# Computed effects of single edits in a three-helix interface on a DUF2507 domain

The surface covered here is a patch where the end of a target helix, the loop that follows it, a second short loop and the chain's C-terminal tail come together. The target is the DUF2507 domain-containing protein from Salicibibacter halophilus, and the binder is an 85-residue minibinder. All structures and all effects on binding described below are outputs of a prediction model; none has been tested in a laboratory.

Target sequence: MGGKLLARKTPLDDIEEIPSFFERAGWGKIEKQKESKTQWKYELQLMSDEKKPAFSRHLEAGFLAGQFELLYGTVAEATMEKKRNGIKLHIHIDPF

Starting binder sequence: MKREAARRFARELRRAARELRRAGLPPQAEILEIEAEKAESISEAELERIERKAERRVRQLPDFPAPRVYLRLLRKHRRELARLN

Residues are numbered along each chain as shown. On the target, the patch comprises helix residues E69, L70, L71 and Y72, loop residues G73, T74 and V75, loop residues K37 and T38, and the tail D94, P95 and F96, with R8 at the edge. The patch is mixed: Y72, P95 and F96 offer nonpolar surface, while K37 and D94 carry opposite charges.

In the starting model, binder helix 2 lies across much of this patch. Its P27 and I31 meet Y72, I34 rests against K37, E35 meets F96, and E37 forms a salt bridge with K37. From binder helix 3, K53 and R57 both form salt bridges with D94. The loop residues L61 and F64 cover G73 and its neighbors, and P67 and Y70 on helix 4 touch F96. This starting design is the first reference. Each variant below is compared with the reference current at that point, and an edit is kept only when it improves the prediction.

1. The first variant carries K38->Y, on binder helix 2. Its predicted affinity is lower, and the reference stays unchanged. In the reference, K38 makes only marginal contact with the target's F96. An aromatic residue might be expected to suit F96, but the model does not settle on a reliable placement for this variant, so its contacts cannot be read and the cause remains open.

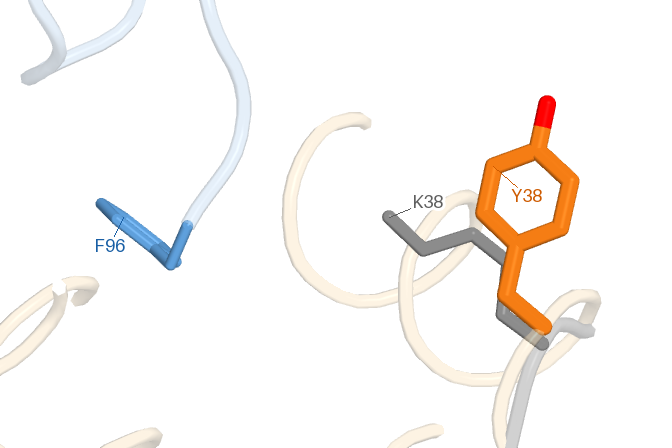
Close-up of K38->Y near target residue F96, with the old side chain in gray, the new one in orange and the target in blue. Here and below, any dashes link polar atoms that lie close in one sampled model; the discussion ignores those that don't recur across predictions.

2. F64->L alters the binder loop between helices 3 and 4. Predicted affinity is much higher, and the edit is carried forward. F64 sits against the target's L70 and G73, and L64 touches the same two residues, so the direct contacts barely explain so large a gain. The one listed change nearby is that the binder's P67 now reaches G73. Leucine is smaller than phenylalanine, which may allow a closer fit here.

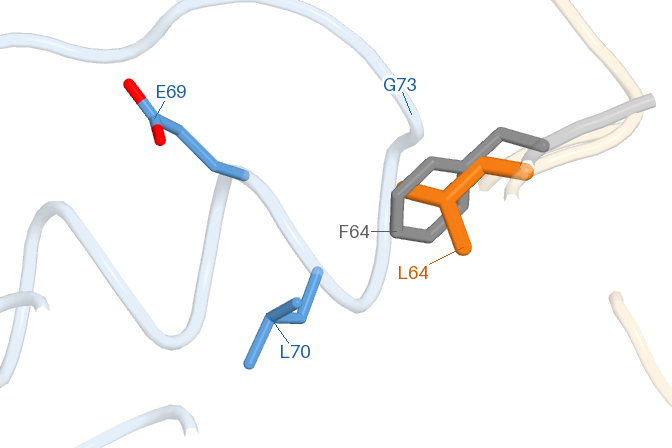
Close-up of F64->L beside target residues E69, L70 and G73.

3. On binder helix 4, the edit V69->I leaves predicted affinity essentially unchanged, and the reference keeps V69. Neither valine nor isoleucine has a lasting contact with the target. The added carbon therefore probably has little to act on at the interface, which is consistent with the flat result.

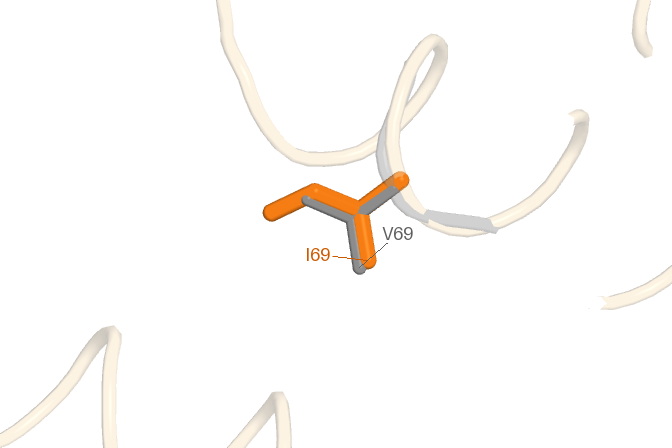
Close-up of V69->I, where no target residue is close enough to be drawn.

4. L61->M changes a binder loop residue that lies over the target's G73 and T74. The edit is predicted to impair binding and is not kept. M61 holds both of those contacts and adds one with V75, so the contact list does not account for the loss. Touching more of the target is evidently not enough to raise the prediction.

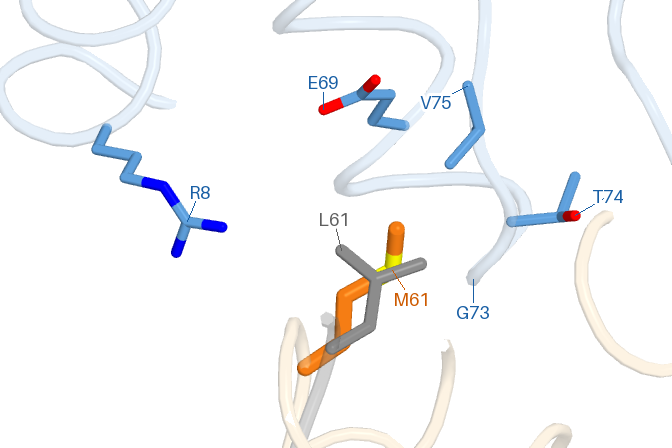
Close-up of L61->M near target residues R8, E69, G73, T74 and V75.

5. With A54->V, on binder helix 3, predicted affinity is lower, and A54 remains. Both side chains rest on the target's F96. Around the edit, the binder's I34 and E35 gain contact with P95, while K53 loses its contact with F96. Valine is bulkier than alanine, and the extra volume may disturb how the neighboring side chains share this small area.

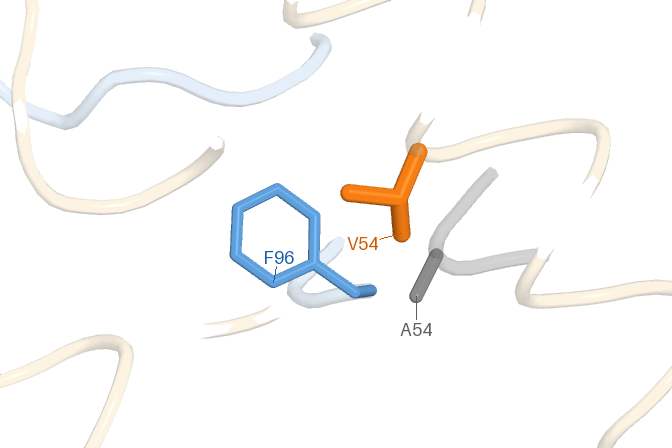
Close-up of A54->V against target residue F96.

6. The next variant, I34->M on binder helix 2, is predicted to improve binding, and M34 enters the reference. I34 touches only K37 of the target. M34 keeps that contact and extends to T38. Methionine's longer, flexible nonpolar chain plausibly covers more of this loop, including the carbon-rich part of the lysine side chain.

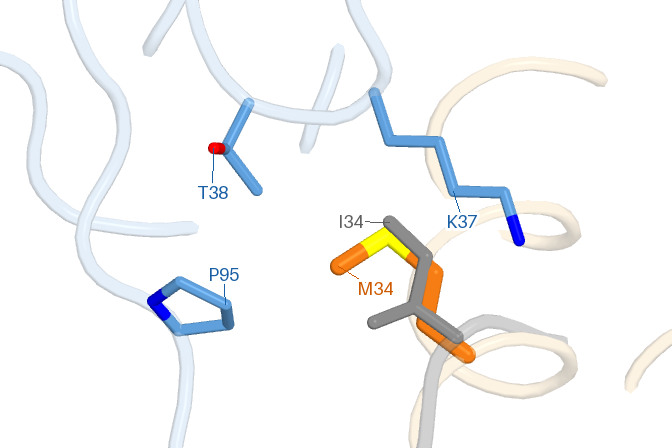
Close-up of I34->M near target residues K37, T38 and P95.

7. I50->E introduces a negative charge on binder helix 3. Predicted affinity is much lower, and the edit is dropped. Both I50 and E50 graze the target's F96 at most. Elsewhere, K53 gains a hydrogen bond to the backbone of F96 and R57 gains one to T74, but A54 loses F96 and L64 loses G73. A likely reason for the drop is that a charged side chain is poorly suited to the nonpolar surroundings of F96, a cost the new hydrogen bonds do not offset.

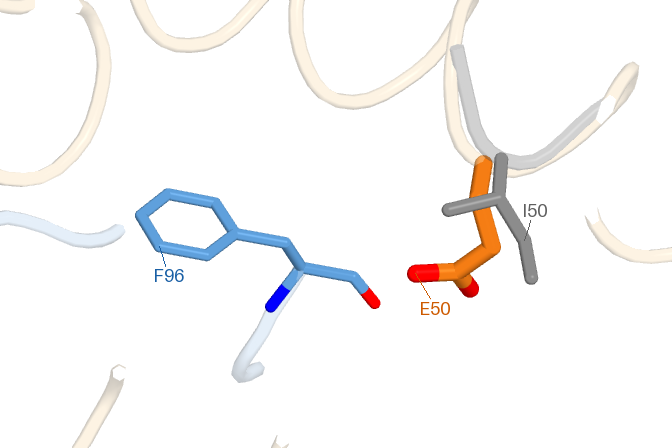
Close-up of I50->E near target residue F96.

8. Y70->S shortens a side chain on binder helix 4. It is predicted to impair binding severely, and Y70 stays. In the reference, Y70 lies against the target's F96. The model gives no dependable placement for the serine variant, so no new contacts can be described. Serine is small and polar and cannot replace the aromatic surface of tyrosine, which may be what is missed.

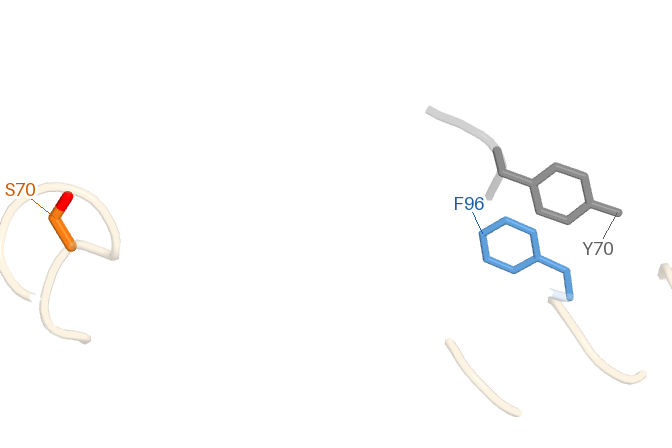
Close-up of Y70->S near target residue F96, with the variant laid onto the pose of the earlier design.

9. E35->M replaces a charged residue on binder helix 2. Predicted affinity is higher, and M35 joins the reference. Both side chains touch the target's F96. Around them, M34 gains P95 and F96, and I31 gains T74 but gives up F96; Q28 loses G73 and K53 loses F96. Exchanging a charged group for a nonpolar one beside an aromatic ring is a plausible source of the gain.

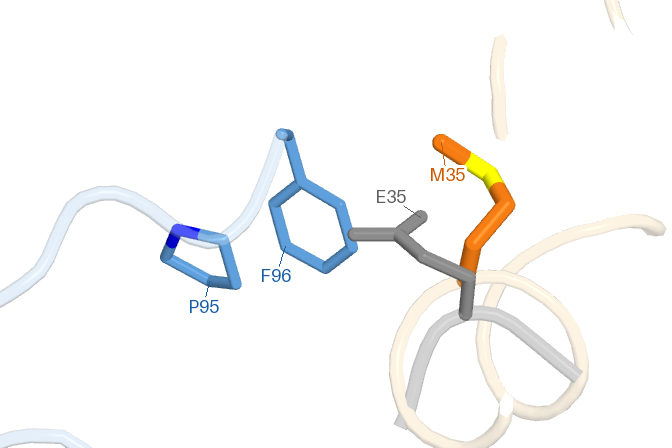
Close-up of E35->M beside target residues P95 and F96.

10. L61->F returns to the binder loop, now in the updated reference, where L61 covers the target's G73. Predicted affinity is lower, and the leucine is retained. F61 touches E69, G73 and T74, more than L61 does. Meanwhile E30 gains Y72, and I31 and K53 gain F96, but I31 loses T74, and both M34 and K38 lose F96. The larger ring may push this neighborhood into a less favorable arrangement.

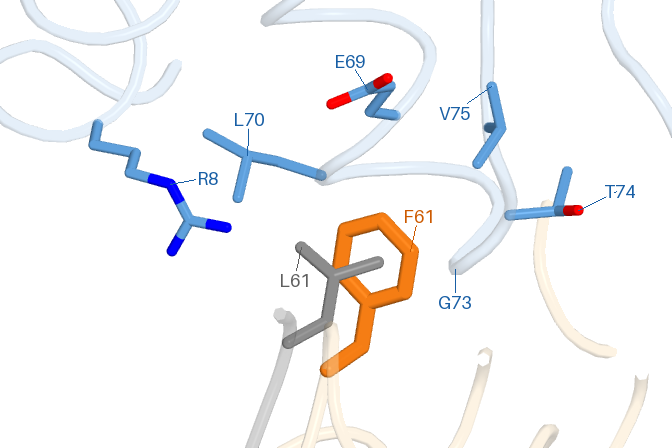
Close-up of L61->F near target residues R8, E69, L70, G73, T74 and V75.

11. In M35->W, a large aromatic side chain takes the place of the methionine on binder helix 2. Predicted affinity is much lower, so M35 remains. W35 still contacts the target's F96, and it adds contact with P95 and a hydrogen bond to the P95 backbone. K53 also gains F96, whereas I50 loses it. These gains on paper do not rescue the prediction; tryptophan may simply be too bulky for the site.

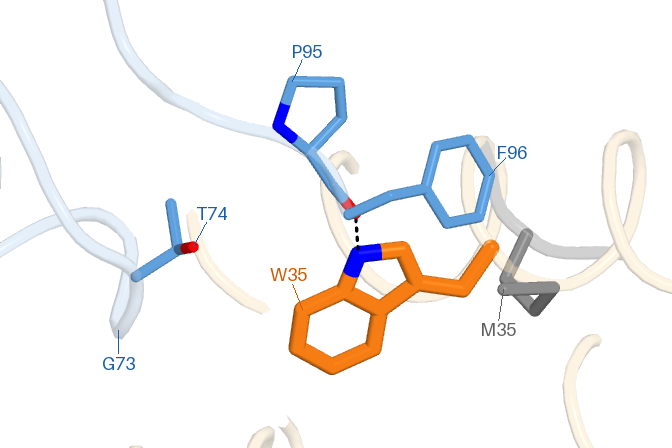
Close-up of M35->W near target residues G73, T74, P95 and F96.

12. R57->W removes a positive charge from binder helix 3. The edit is predicted to impair binding by a wide margin and is rejected. R57 forms a salt bridge with the target's D94 and hydrogen bonds to T74 and to the backbones of D94 and F96. W57 touches T74, V75 and P95 but forms none of those polar links. Losing the charge pairing with D94 probably matters most, since tryptophan has no charge to replace it.

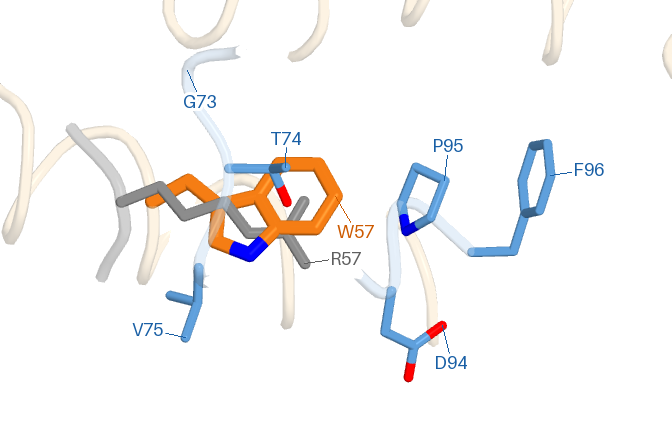
Close-up of R57->W near target residues G73, T74, V75, D94, P95 and F96.

13. The variant L61->E places a negative charge on the binder loop. Predicted affinity is much lower, and L61 is kept. E61 gives up G73 and forms a salt bridge with the target's R8 instead. Elsewhere, M34 loses K37, and R57 loses its hydrogen bonds to T74 and to the D94 backbone. The new charge pair seems a poor exchange for the nonpolar contact and the disrupted network around it.

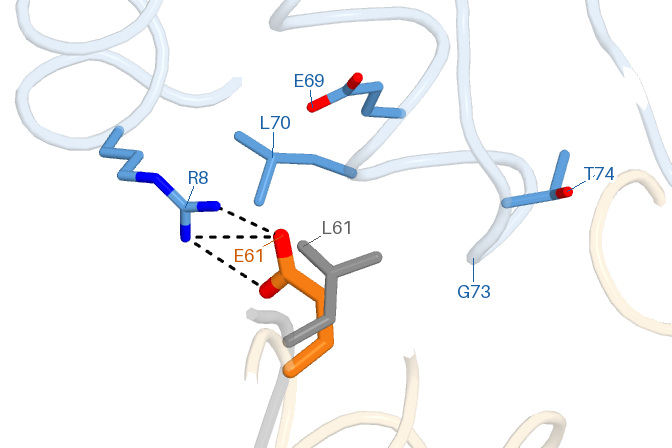
Close-up of L61->E near target residues R8, E69, L70, G73 and T74.

14. L61->S makes the same loop position small and polar. Predicted affinity is lower, and the edit is not adopted. The leucine's contact with the target's G73 disappears, and S61 only brushes R8. Serine offers much less nonpolar surface than leucine, a reasonable explanation for the loss.

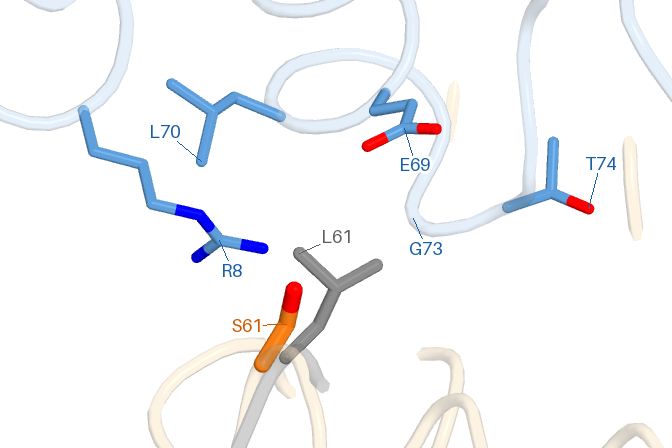
Close-up of L61->S near target residues R8, E69, L70, G73 and T74.

15. L61->R puts a long, positively charged side chain at the loop position. It is predicted to impair binding strongly, and the reference is unchanged. No trustworthy placement emerges, so the fate of the G73 contact is unknown. Positive charge close to the target's R8 could be unfavorable, though the model does not show this directly.

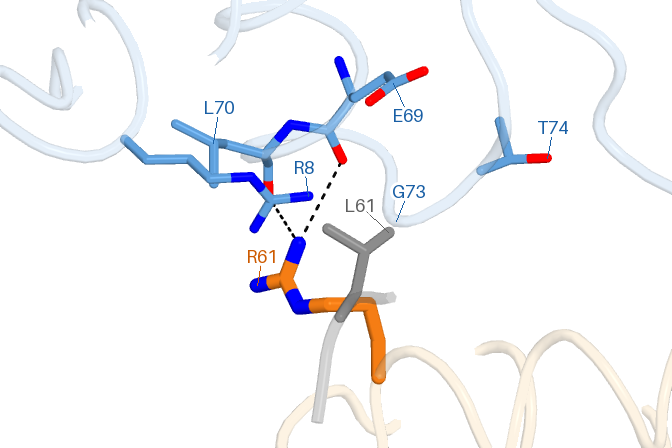
Close-up of L61->R near target residues R8, E69, L70, G73 and T74.

16. P27->V lies near the start of binder helix 2. Predicted affinity is much lower, and the proline stays. P27 rests on the target's L71 and Y72. Valine is also nonpolar, yet the model cannot place this variant reliably. Valine lacks proline's rigid ring, and that loss may contribute.

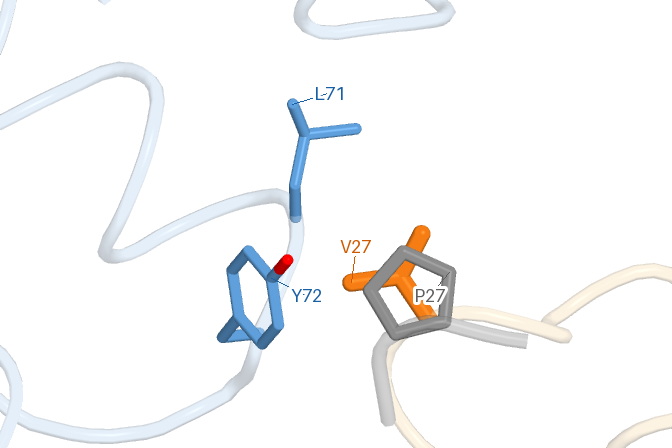
Close-up of P27->V near target residues L71 and Y72.

17. I31->Y enlarges a central residue of binder helix 2. Predicted affinity is much lower, and I31 is retained. The isoleucine touches Y72, T74 and P95 of the target, linking its helix end, loop and tail. With tyrosine, the model finds no dependable pose. The larger, partly polar side chain may not fit a site that isoleucine fills.

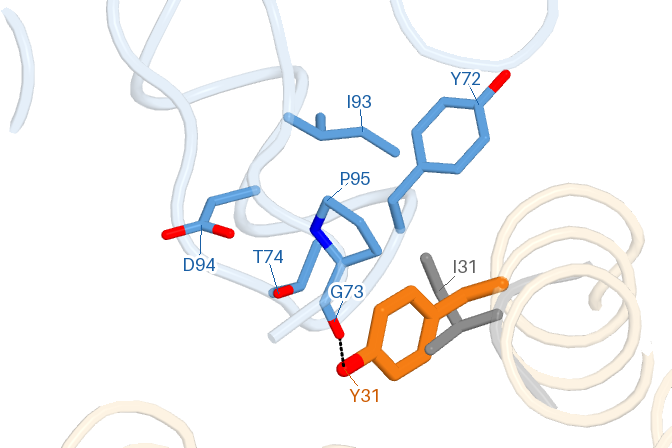
Close-up of I31->Y near target residues Y72, G73, T74, I93, D94 and P95.

18. P27->F tests an aromatic side chain where valine was tried before. Predicted affinity is lower, and P27 stays in place. F27 keeps L71 and Y72 and adds D14 and I15 on the target. Q28 gains a backbone-to-backbone hydrogen bond with L71, E30 gains Y72, and K53 gains F96. The contacts therefore point the other way from the result. As with valine, the loss of proline's rigid ring is one possible factor.

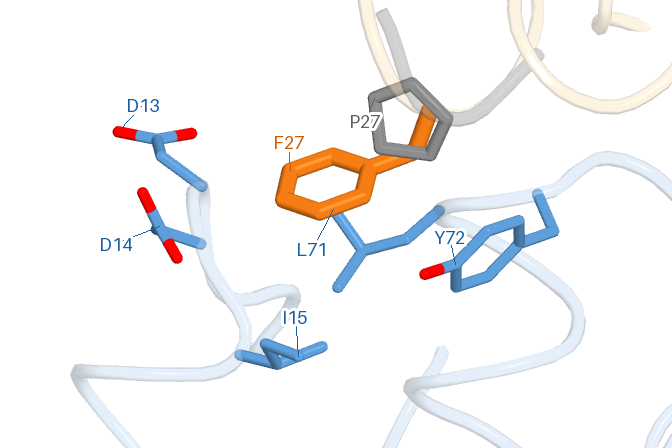
Close-up of P27->F near target residues D13, D14, I15, L71 and Y72.

19. M34->D places a negative charge on binder helix 2, near the target's K37. It is predicted to impair binding greatly, and M34 remains. The methionine touches K37, T38, P95 and F96. Aspartate could in principle pair with K37, but no reliable pose appears. It is short and charged, so it probably cannot replace the nonpolar contact with P95 and F96.

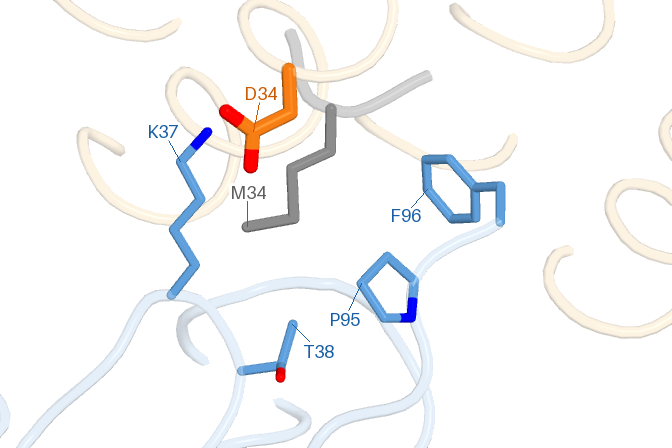
Close-up of M34->D near target residues K37, T38, P95 and F96.

The best design overall is the last reference, which combines F64->L + I34->M + E35->M. Its predicted affinity is much higher than that of the starting design, and its modelled interface is well defined.

Final binder sequence: MKREAARRFARELRRAARELRRAGLPPQAEILEMMAEKAESISEAELERIERKAERRVRQLPDLPAPRVYLRLLRKHRRELARLN

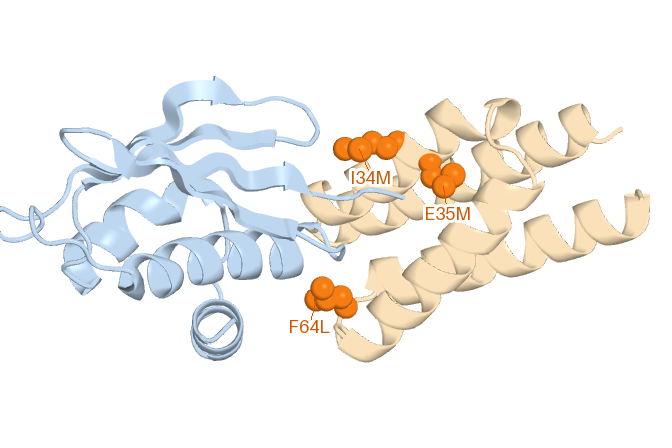
The whole final complex, with the target in pale blue, the binder in pale orange and the side chains that differ from the start shown as orange spheres.

What this target wants from a binder, as far as the predictions show, is a mostly nonpolar helix 2 supported by a few well-placed charges. Position 27 favors proline against L71 and Y72; valine and phenylalanine are both predicted to be worse. Position 31 favors isoleucine over tyrosine where Y72, T74 and P95 meet. At position 34, the predictions favor methionine over isoleucine and strongly disfavor aspartate, even with K37 close by. At position 35, methionine is preferred to glutamate beside F96, but tryptophan goes too far.

Helix 3 supplies the charge. R57 answers D94 and also bonds to T74, and replacing it with tryptophan is costly in the model. K53 forms a second salt bridge with D94, and E37 on helix 2 pairs with K37; neither was varied, so their importance is inferred from contacts alone. Near F96, the predictions favor keeping isoleucine at 50 rather than glutamate, and small alanine at 54 rather than valine.

In the loop, leucine suits both tested positions. L61 is preferred to methionine, phenylalanine, serine, glutamate and arginine, while L64 is strongly preferred to phenylalanine. On helix 4, tyrosine at 70 is favored over serine, although its contact with F96 is not among those listed for the final model. Position 69 accepts valine or isoleucine equally, and tyrosine at 38 is disfavored for reasons the model leaves unclear.

The predictions advise against placing charge in the nonpolar contacts around G73, P95 and F96, and against giving up the arginine that faces D94. They also caution against adding bulk merely to gain contacts: phenylalanine at 27 and 61 and tryptophan at 35 all touch more of the target, yet each is predicted to bind less well.